# Nanobody substitutions against a Hymenobacter sorting domain protein

The binder covers a patch of β-strands and adjoining loops on a secretion system C-terminal sorting domain-containing protein from Hymenobacter. This surface combines aliphatic side chains and a tyrosine with positively charged lysine and arginine residues.

Target sequence: MSIPAAIAQPATKPTAKTALEEKSLLVFPNPSTGIVHISISGAEGRKMELRILNVIGTVIYRESLTELNDRFTKTLDLSKFASGLYYVKLESDESSTMRKLVIR

Starting nanobody: QVQLVESGGGMVQPGGSLRLSCAASGFTIISSSMSWVRRAPGKGPEWVSSILEGNGETLYADSVKGRFTISRDNAKNTLYLQMNSLKPEDTALYYCAKEEFTSDGISLDWGQGTQVTVSS

In silico complex, binder last:
């Protein structure tokens, strides 16, 4: 048994695309009552797609982000959606990352 | 290799109770968000309940709140769904699912599920 630490590493990265650094996508407050702030950094000059999905994979929000500055912020009102677990996915042609969002 | 094996389904009358189990291997269930998803005859998948990694916060679909309780036993690496006050509309094949980091988001377990049938 040579590398227990190596087993712990693969569970934190997507297999198909390089993950963005963890600080590049912030979603708050979390849990939220419906008003959600999304902050993206390090995306200057890139084209990004922002999606929010429910647990079954249904996309409930989609926005193409172009002409990004070094920092992008957006506020969404998701209060019309049922309370539950959601996923905020930020994706480009080179990378993707995902954050869990709890709406109460 | 990740494996999820559901069990505990059966036939019950309306108002009855069942407890479903999902034995997990290949990962530690406390390190992932876990969910129950069901598929009723002729319908697509419906999310039922989730328990979040770490703190164990629980979430429920409106149709099951107050009747179903999700829990886990970390020592046994097993997820549970306690189903009380069962109704005919709860009849479905029940699957447990693990959060997966993939380029496509979430994947469902390809196991067989466990059948719950509620009828008088």
């Amino acid at each position: 048994m040579s590398i227990p630490a190596a087993i712990a590493q693969p569970a934190t990265k997507p297999t198909a695309k390089t993950a963005l650094e963890e600080k590049s996508l912030l979603v708050f407050p979390n849990p939220s009552t419906g008003i959600v702030h999304i902050s993206i950094s390090g995306a200057e000059g890139r084209k990004m797609e922002l999606r929010i999905l429910n647990v079954i994979g249904t996309v409930i929000y989609r926005e193409s982000l172009t002409e990004l500055n070094d920092r992008f912020t957006k506020t969404l009102d998701l209060s019309k959606f049922a309370s539950g677990l959601y996923y905020v996915k930020l994706e480009s042609d080179e990378s993707s990352t995902m954050r869990k969002l709890v709406i109460r | 290799q990740v494996q999820l094996v559901e069990s505990g389904g059966g036939m019950v009358q309306p108002g009855g109770s069942l407890r479903l189990s999902c034995a997990a291997s290949g990962f530690t269930i406390i390190s992932s968000s876990m969910s129950w998803v069901r598929r009723a005859p002729g319908k697509g998948p419906e999310w039922v309940s989730s328990i979040l990694e770490g703190n164990g916060e629980t979430l429920y679909a409106d149709s099951v709140k107050g009747r179903f309780t999700i829990s886990r036993d970390n020592a046994k690496n097993t997820l549970y769904l306690q189903m009380n006050s069962l109704k005919p509309e709860d009849t479905a094949l029940y699957y447990c699912a693990k959060e997966e980091f993939t380029s496509d988001g979430i994947s469902l377990d390809w196991g067989q599920g466990t059948q719950v049938t509620v009828s008088s």

Numbering runs sequentially along each chain and follows no antibody scheme. All structures and outcomes here come from modelling, and none has been checked by experiment.

At the start, the binder's framework residues Pro45 and Trp47 lie against target Ile56, while CDR2 leucines cover target Leu85 and binder glutamates pair with target Lys100 and Arg104. Each candidate carries substitutions in the binder and is compared with the parent, the best design up to that point.

## Ser50 to Arg, Glu57 to Lys

The candidate has arginine in place of Ser50 and lysine in place of Glu57, both in CDR2. The serine grazes target Val55 and Leu85, and the glutamate forms a salt bridge with target Arg104. The pair is predicted to impair binding severely and is dropped. No reliable pose emerges, but added positive charge plausibly suits this basic surface poorly.

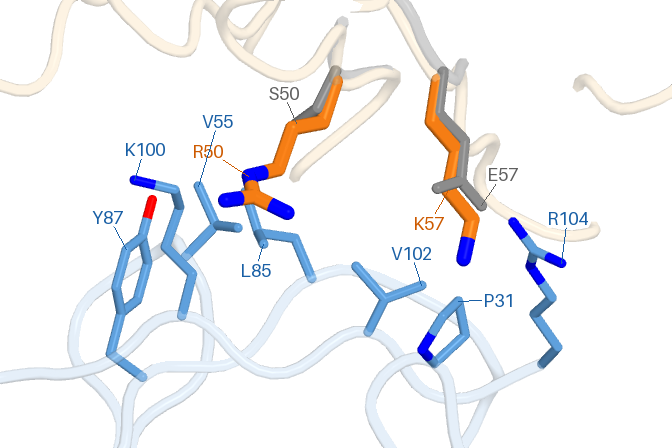
Arg50 and Lys57 overlaid on the parent's pose near target Leu85, Lys100 and Arg104, with old side chains gray, new ones orange and target residues blue. In every panel, a dashed line is a polar contact in that particular model; the discussion ignores those that don't recur across predictions.

## Leu59 to Asp, Thr102 to Val

Aspartate goes in place of Leu59, which rests on target Gly84, Leu85 and Val102, and valine in place of Thr102, a CDR3 residue without a lasting contact. By the score this is far inferior, so the parent stays. The binder cannot be placed with confidence. A charge on a hydrophobic patch is a likely cause, though the valine may contribute.

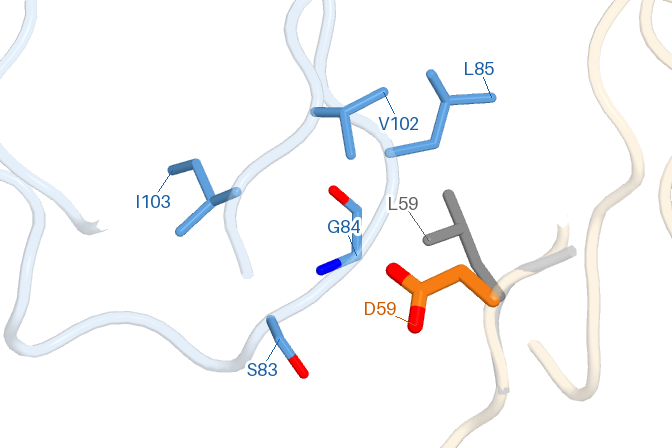
Asp59 overlaid on the parent's pose beside target Gly84, Leu85 and Val102.

## Ser50 to Val, Phe101 to Gln

Here valine stands in place of Ser50, at the edge of target Val55 and Leu85, and glutamine in place of Phe101, which reaches from CDR3 to target Thr12. The candidate is inferior by the score and is set aside. Its pose is uncertain. Losing a hydrophobic side chain at 101 may matter, but the two effects cannot be separated.

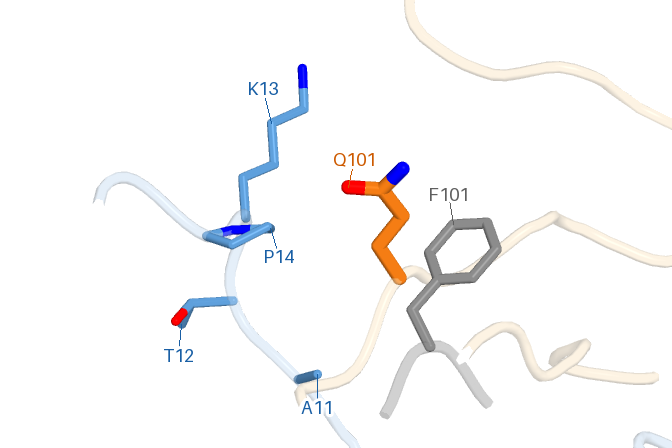
Glutamine in place of Phe101, with target Ala11 through Pro14.

## Ser103 to Thr

Threonine in place of Ser103 adds a methyl group where CDR3 meets target Ala16. Predicted binding is about the same, and the parent is retained. The threonine hydrogen-bonds to the backbone of target Thr15, leans on target Lys17 and bonds through its own backbone to target Lys89. Binder Leu59 leaves target Gly84, so gains and losses may cancel.

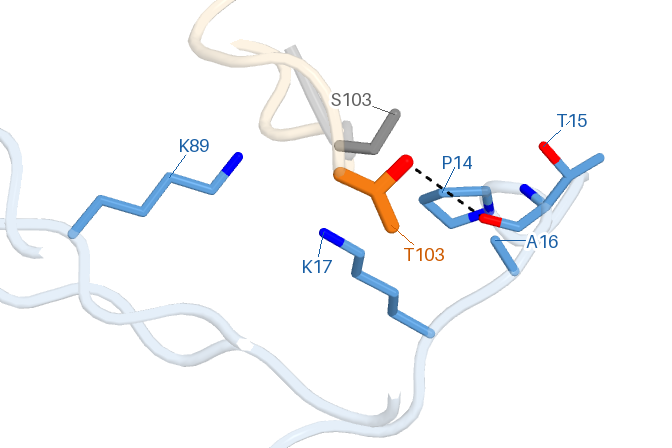
Threonine in place of Ser103, with target Thr15, Ala16, Lys17 and Lys89.

## Leu52 to Tyr, Glu53 to Asp

CDR2 takes tyrosine in place of Leu52, which covers target Leu85, and aspartate in place of Glu53, which pairs with target Lys100. Together they are predicted to impair binding greatly, and neither is kept. With no dependable pose, the reason is conjecture: the ring may be too bulky, or the acid too short.

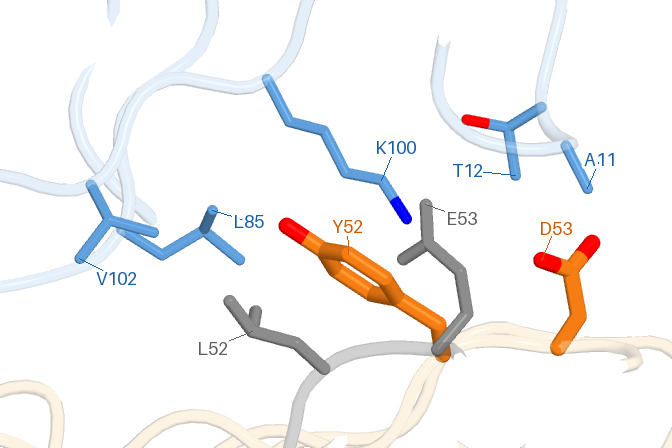
The Tyr52 and Asp53 substitutions, with target Leu85, Lys100 and Val102.

## Phe101 to Leu, Gly105 to Glu

CDR3 takes leucine in place of Phe101, which lies on target Thr12, and glutamate in place of Gly105, which skims target Lys89 and Met98. This candidate is predicted to improve binding and becomes the parent.

Leu101 settles against target Tyr87, Met98 and Lys100, while Glu105 only brushes target Met98. Binder Ser103 also gains contact with target Ala19, and binder Asp104 a hydrogen bond to target Ser96. The smaller leucine may let the loop fit against the strands, although the gain belongs to the pair.

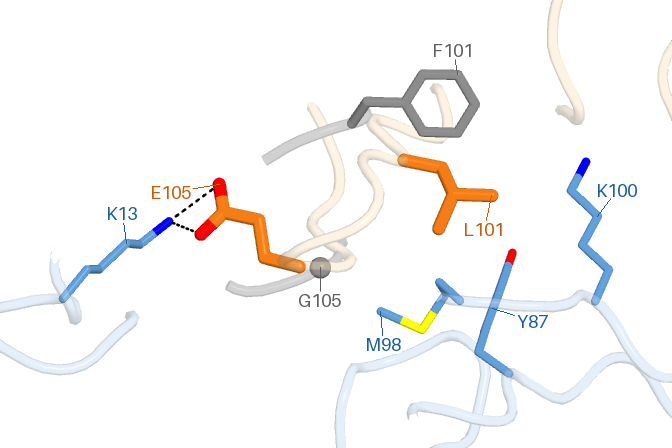
The Leu101 and Glu105 substitutions with target Tyr87, Met98 and Lys100, the old binder overlaid on the new pose.

## Leu59 to Ser

Serine in place of Leu59 alters the CDR2 contact with target Gly84, Leu85 and Val102. The result is far inferior by the score, and leucine stays. No pose is trustworthy, but because this substitution is single and uncharged, it suggests that losing hydrophobic cover here is costly in itself.

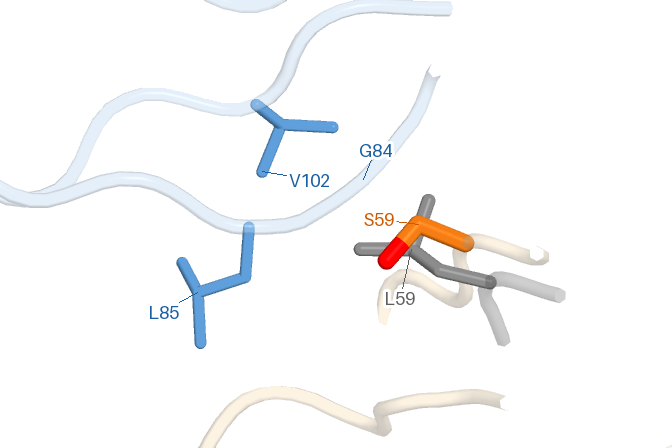
Serine in place of Leu59, with target Gly84, Leu85 and Val102.

## Ser33 to Thr, Glu99 to Leu

This candidate has threonine in place of Ser33 in CDR1 and leucine in place of Glu99 in CDR3. The serine hydrogen-bonds to target Lys100. The glutamate forms a salt bridge with that lysine, and both touches and hydrogen-bonds to target Tyr87. Predicted binding is heavily impaired, so the parent stands.

The pose shifts, bringing binder Val37 and Leu108 onto target Ile56. Leu99 still touches target Tyr87, but the polar bonds from both substituted positions are gone. Removing an acidic partner of target Lys100 is the likeliest explanation.

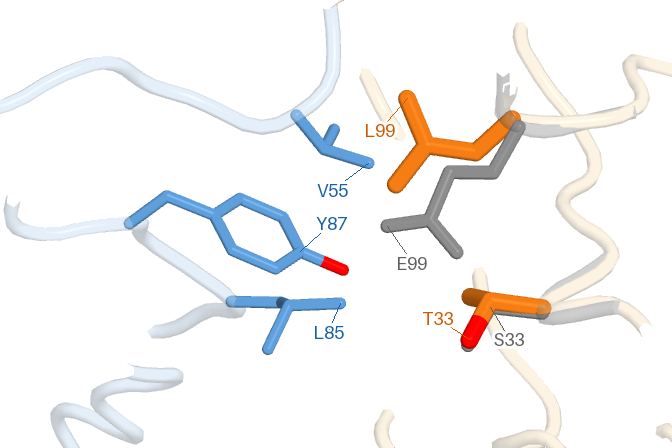
The Leu99 and Thr33 substitutions with target Val55, Leu85 and Tyr87, the old binder overlaid on the new pose.

## Glu53 to Trp

With tryptophan in place of Glu53, an aromatic ring replaces the CDR2 salt-bridge partner of target Lys100. This is predicted to impair binding sharply and is discarded. The model finds no convincing pose. Lost charge pairing, added bulk or both could be responsible.

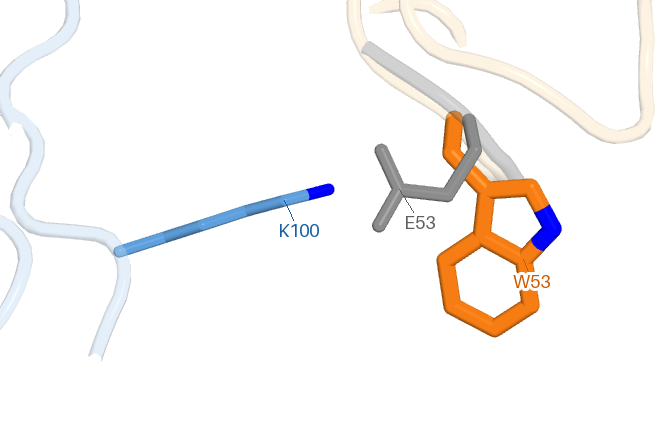
Tryptophan in place of Glu53, with target Lys100.

## Ile106 to Met

Methionine goes in place of Ile106, a CDR3 residue lying against target Leu53 and Tyr87. The candidate is superior by the score and takes over as parent. Met106 keeps only the tyrosine contact, and binder Ser103 leaves target Ala19, so the contacts do not explain the gain. A flexible, unbranched chain may simply fit with less strain.

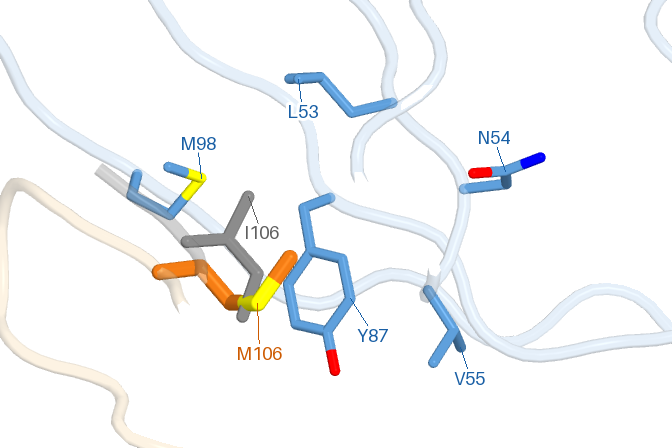
Methionine in place of Ile106, with target Leu53, Val55 and Tyr87.

## Glu105 to Ser

Serine stands in place of Glu105, which in the current parent forms a salt bridge from CDR3 to target Lys89. The score hardly moves, and glutamate is retained. Ser105 makes only glancing contact with target Met98, suggesting that the bridge contributes little.

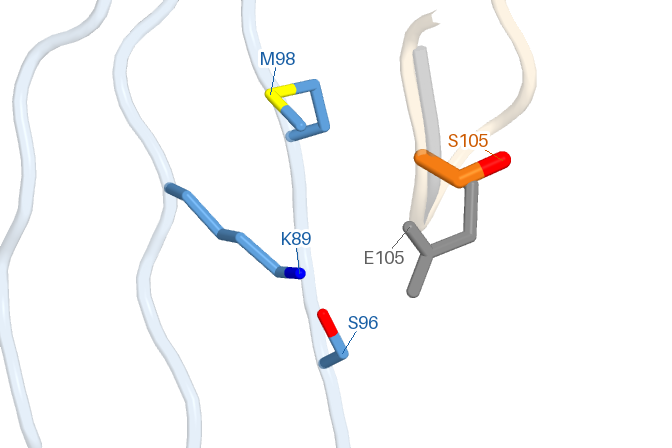
Serine in place of Glu105, with target Lys89, Ser96 and Met98.

## Ser33 to Thr, Glu57 to Asp

Threonine in place of Ser33, which hydrogen-bonds to target Lys100, is combined with aspartate in place of Glu57, which pairs with target Arg104. The combination is predicted to improve binding, and both substitutions carry forward.

Thr33 keeps the hydrogen bond, Asp57 scarcely reaches the arginine, and binder Ser103 regains target Ala19. The source of the gain is unclear, but the arginine bridge appears dispensable. Threonine's acceptance here also points to Leu99 as the trouble in its earlier pairing.

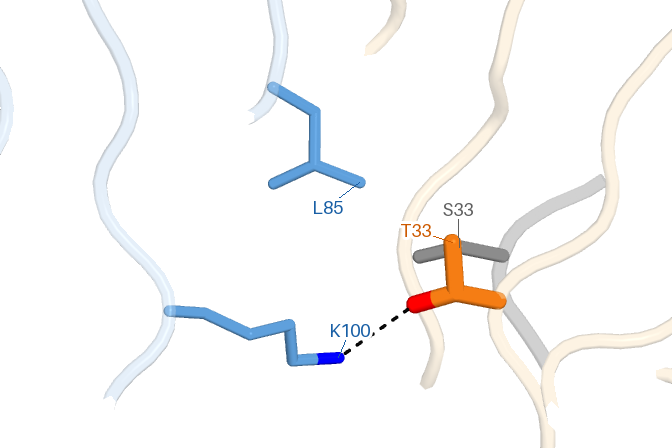
Threonine in place of Ser33, with target Leu85 and Lys100.

## Ser103 to Arg, Leu108 to Lys

CDR3 receives arginine in place of Ser103 and lysine in place of Leu108. The serine touches target Ala19 and bonds through its backbone to target Ser96 and Thr97, while the leucine rests on target Val55. By the score the candidate is greatly inferior, and it is dropped.

Arg103 merely grazes target Met98, Lys108 finds no stable partner, and binder Glu99 loses its bridge to target Lys100. One or both long cationic chains probably unseat the loop.

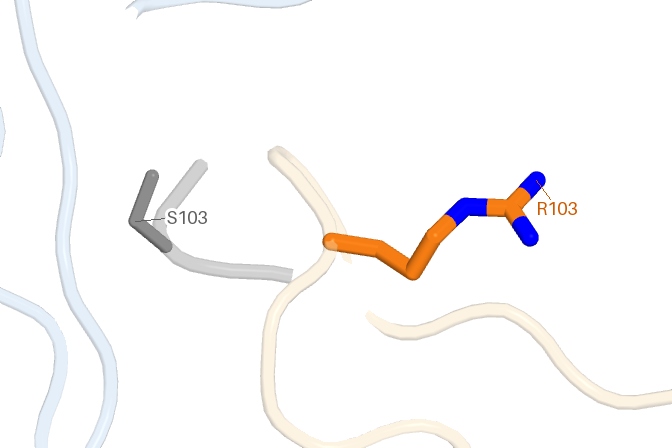
Arginine in place of Ser103, the old binder overlaid on the new pose.

## Glu99 to Asp, Met106 to Phe

Aspartate goes in place of Glu99, the partner of target Tyr87 and Lys100, and phenylalanine in place of Met106, now against target Val55 and Tyr87. These CDR3 substitutions are predicted to impair binding substantially, leaving the parent unchanged.

Asp99 keeps the hydrogen bond and salt bridge but no longer packs against the tyrosine. Phe106 meets target Tyr87 and Met98, while contacts elsewhere with target Ile56, Ala19 and Ser96 are lost. The shorter acid or the rigid ring may disturb the surrounding fit.

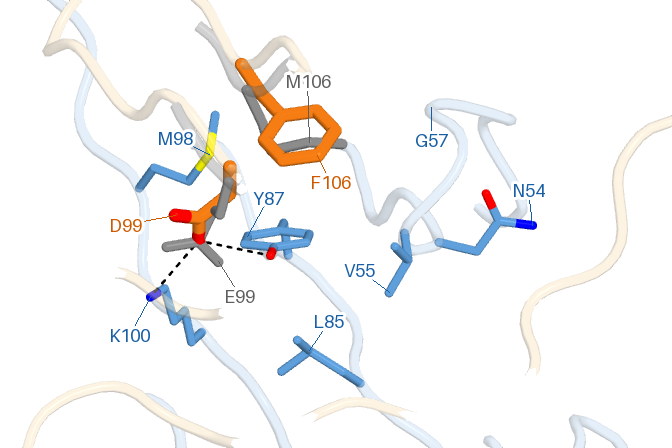
The Phe106 and Asp99 substitutions, with target Val55, Tyr87, Met98 and Lys100.

## Leu59 to Trp

Tryptophan in place of Leu59 enlarges the CDR2 side chain over target Leu85 and Val102. The candidate is roughly level by the score, so leucine remains. The ring keeps both contacts and adds target Ser83 and Gly84. However, the pose shifts and binder Pro45 and Trp47 leave target Ile56, which may offset the wider coverage.

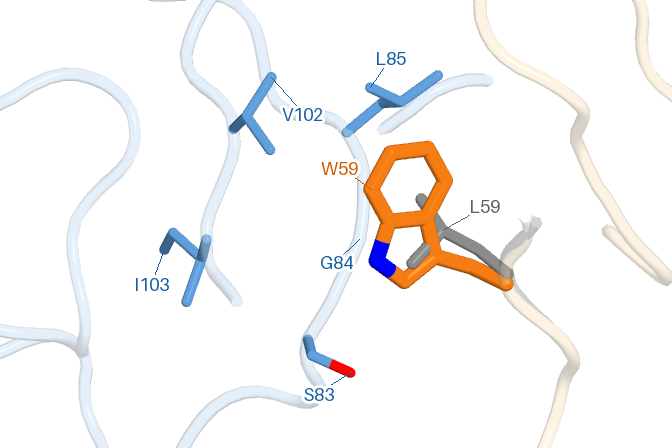
The Trp59 substitution with target Ser83, Gly84, Leu85 and Val102, the old binder overlaid on the new pose.

## Thr33 to Ser, Thr102 to Ile

Serine returns in place of Thr33, which hydrogen-bonds to target Lys100, alongside isoleucine in place of Thr102, which skims target Met98. The pair is far inferior by the score and is not adopted.

Ser33 keeps the bond and Ile102 has no persistent contact, but neighbouring Leu101 comes away from target Tyr87 and Lys100. CDR3 may be rearranged unfavorably, despite a restored bridge from binder Glu105 to target Lys89. Neither substitution can be blamed alone.

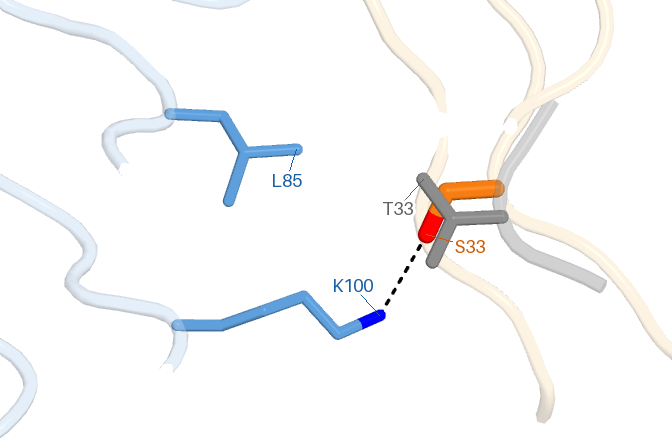
Serine in place of Thr33, with target Leu85 and Lys100.

## Ser50 to Leu, Ser103 to Asn

This candidate has leucine in place of Ser50, which lightly touches target Leu85, and asparagine in place of Ser103, which meets target Ala19, Ser96 and Thr97. Predicted binding is essentially unchanged, and the parent is kept.

Asn103 preserves those contacts and adds hydrogen bonds to target Ser96 and the backbone of target Lys17. Leu50 covers target Leu85 as binder Leu52 leaves it. One leucine may simply replace another, and the new bonds may be worth little more than bonds to water.

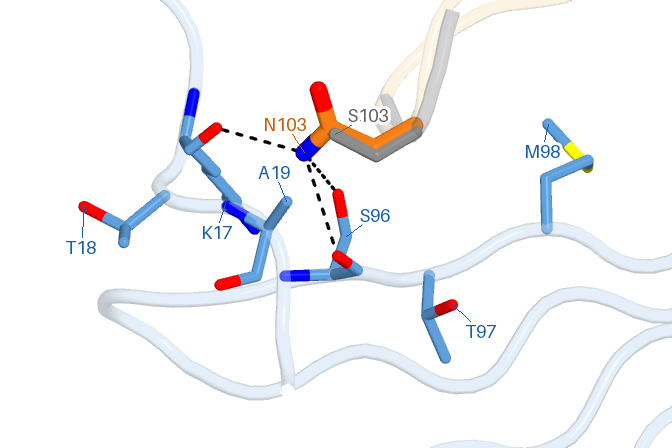
Asparagine in place of Ser103, with target Lys17, Ala19, Ser96 and Thr97.

## The design with Thr33, Asp57, Leu101, Glu105 and Met106

The best design has threonine in place of Ser33, aspartate in place of Glu57, leucine in place of Phe101, glutamate in place of Gly105 and methionine in place of Ile106. It is far superior to the start by the score, and its interface is predicted with moderate confidence.

Final nanobody: QVQLVESGGGMVQPGGSLRLSCAASGFTIISSTMSWVRRAPGKGPEWVSSILEGNGDTLYADSVKGRFTISRDNAKNTLYLQMNSLKPEDTALYYCAKEELTSDEMSLDWGQGTQVTVSS

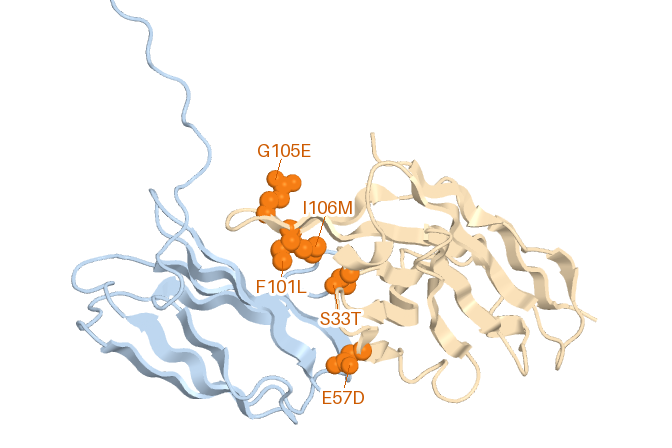
The final complex, with the target pale blue, the binder pale orange and side chains that differ from the start as orange spheres.

The predictions favor a binder that surrounds target Lys100 with glutamates at 53 and 99 and a hydroxyl group at 33. Salt bridges from binder positions 57 and 105 appear optional.

Around that polar centre, they favor hydrophobic cover: binder Leu101 and Met106 on target Tyr87, binder Leu52 on target Leu85, and leucine or tryptophan at 59 over target Leu85 and Val102. Binder Leu108 and the unvaried framework residues Val37, Pro45 and Trp47 cover the loop bearing target Val55 and Ile56. At binder position 103, small neutral polar residues are tolerated.

The clearest things to avoid are a small polar residue at binder position 59 and a bulky aromatic at 53. Paired substitutions argue, less directly, against adding positive charge to CDR2 or CDR3, shortening either central glutamate, removing the acid at 99, or making 102 hydrophobic.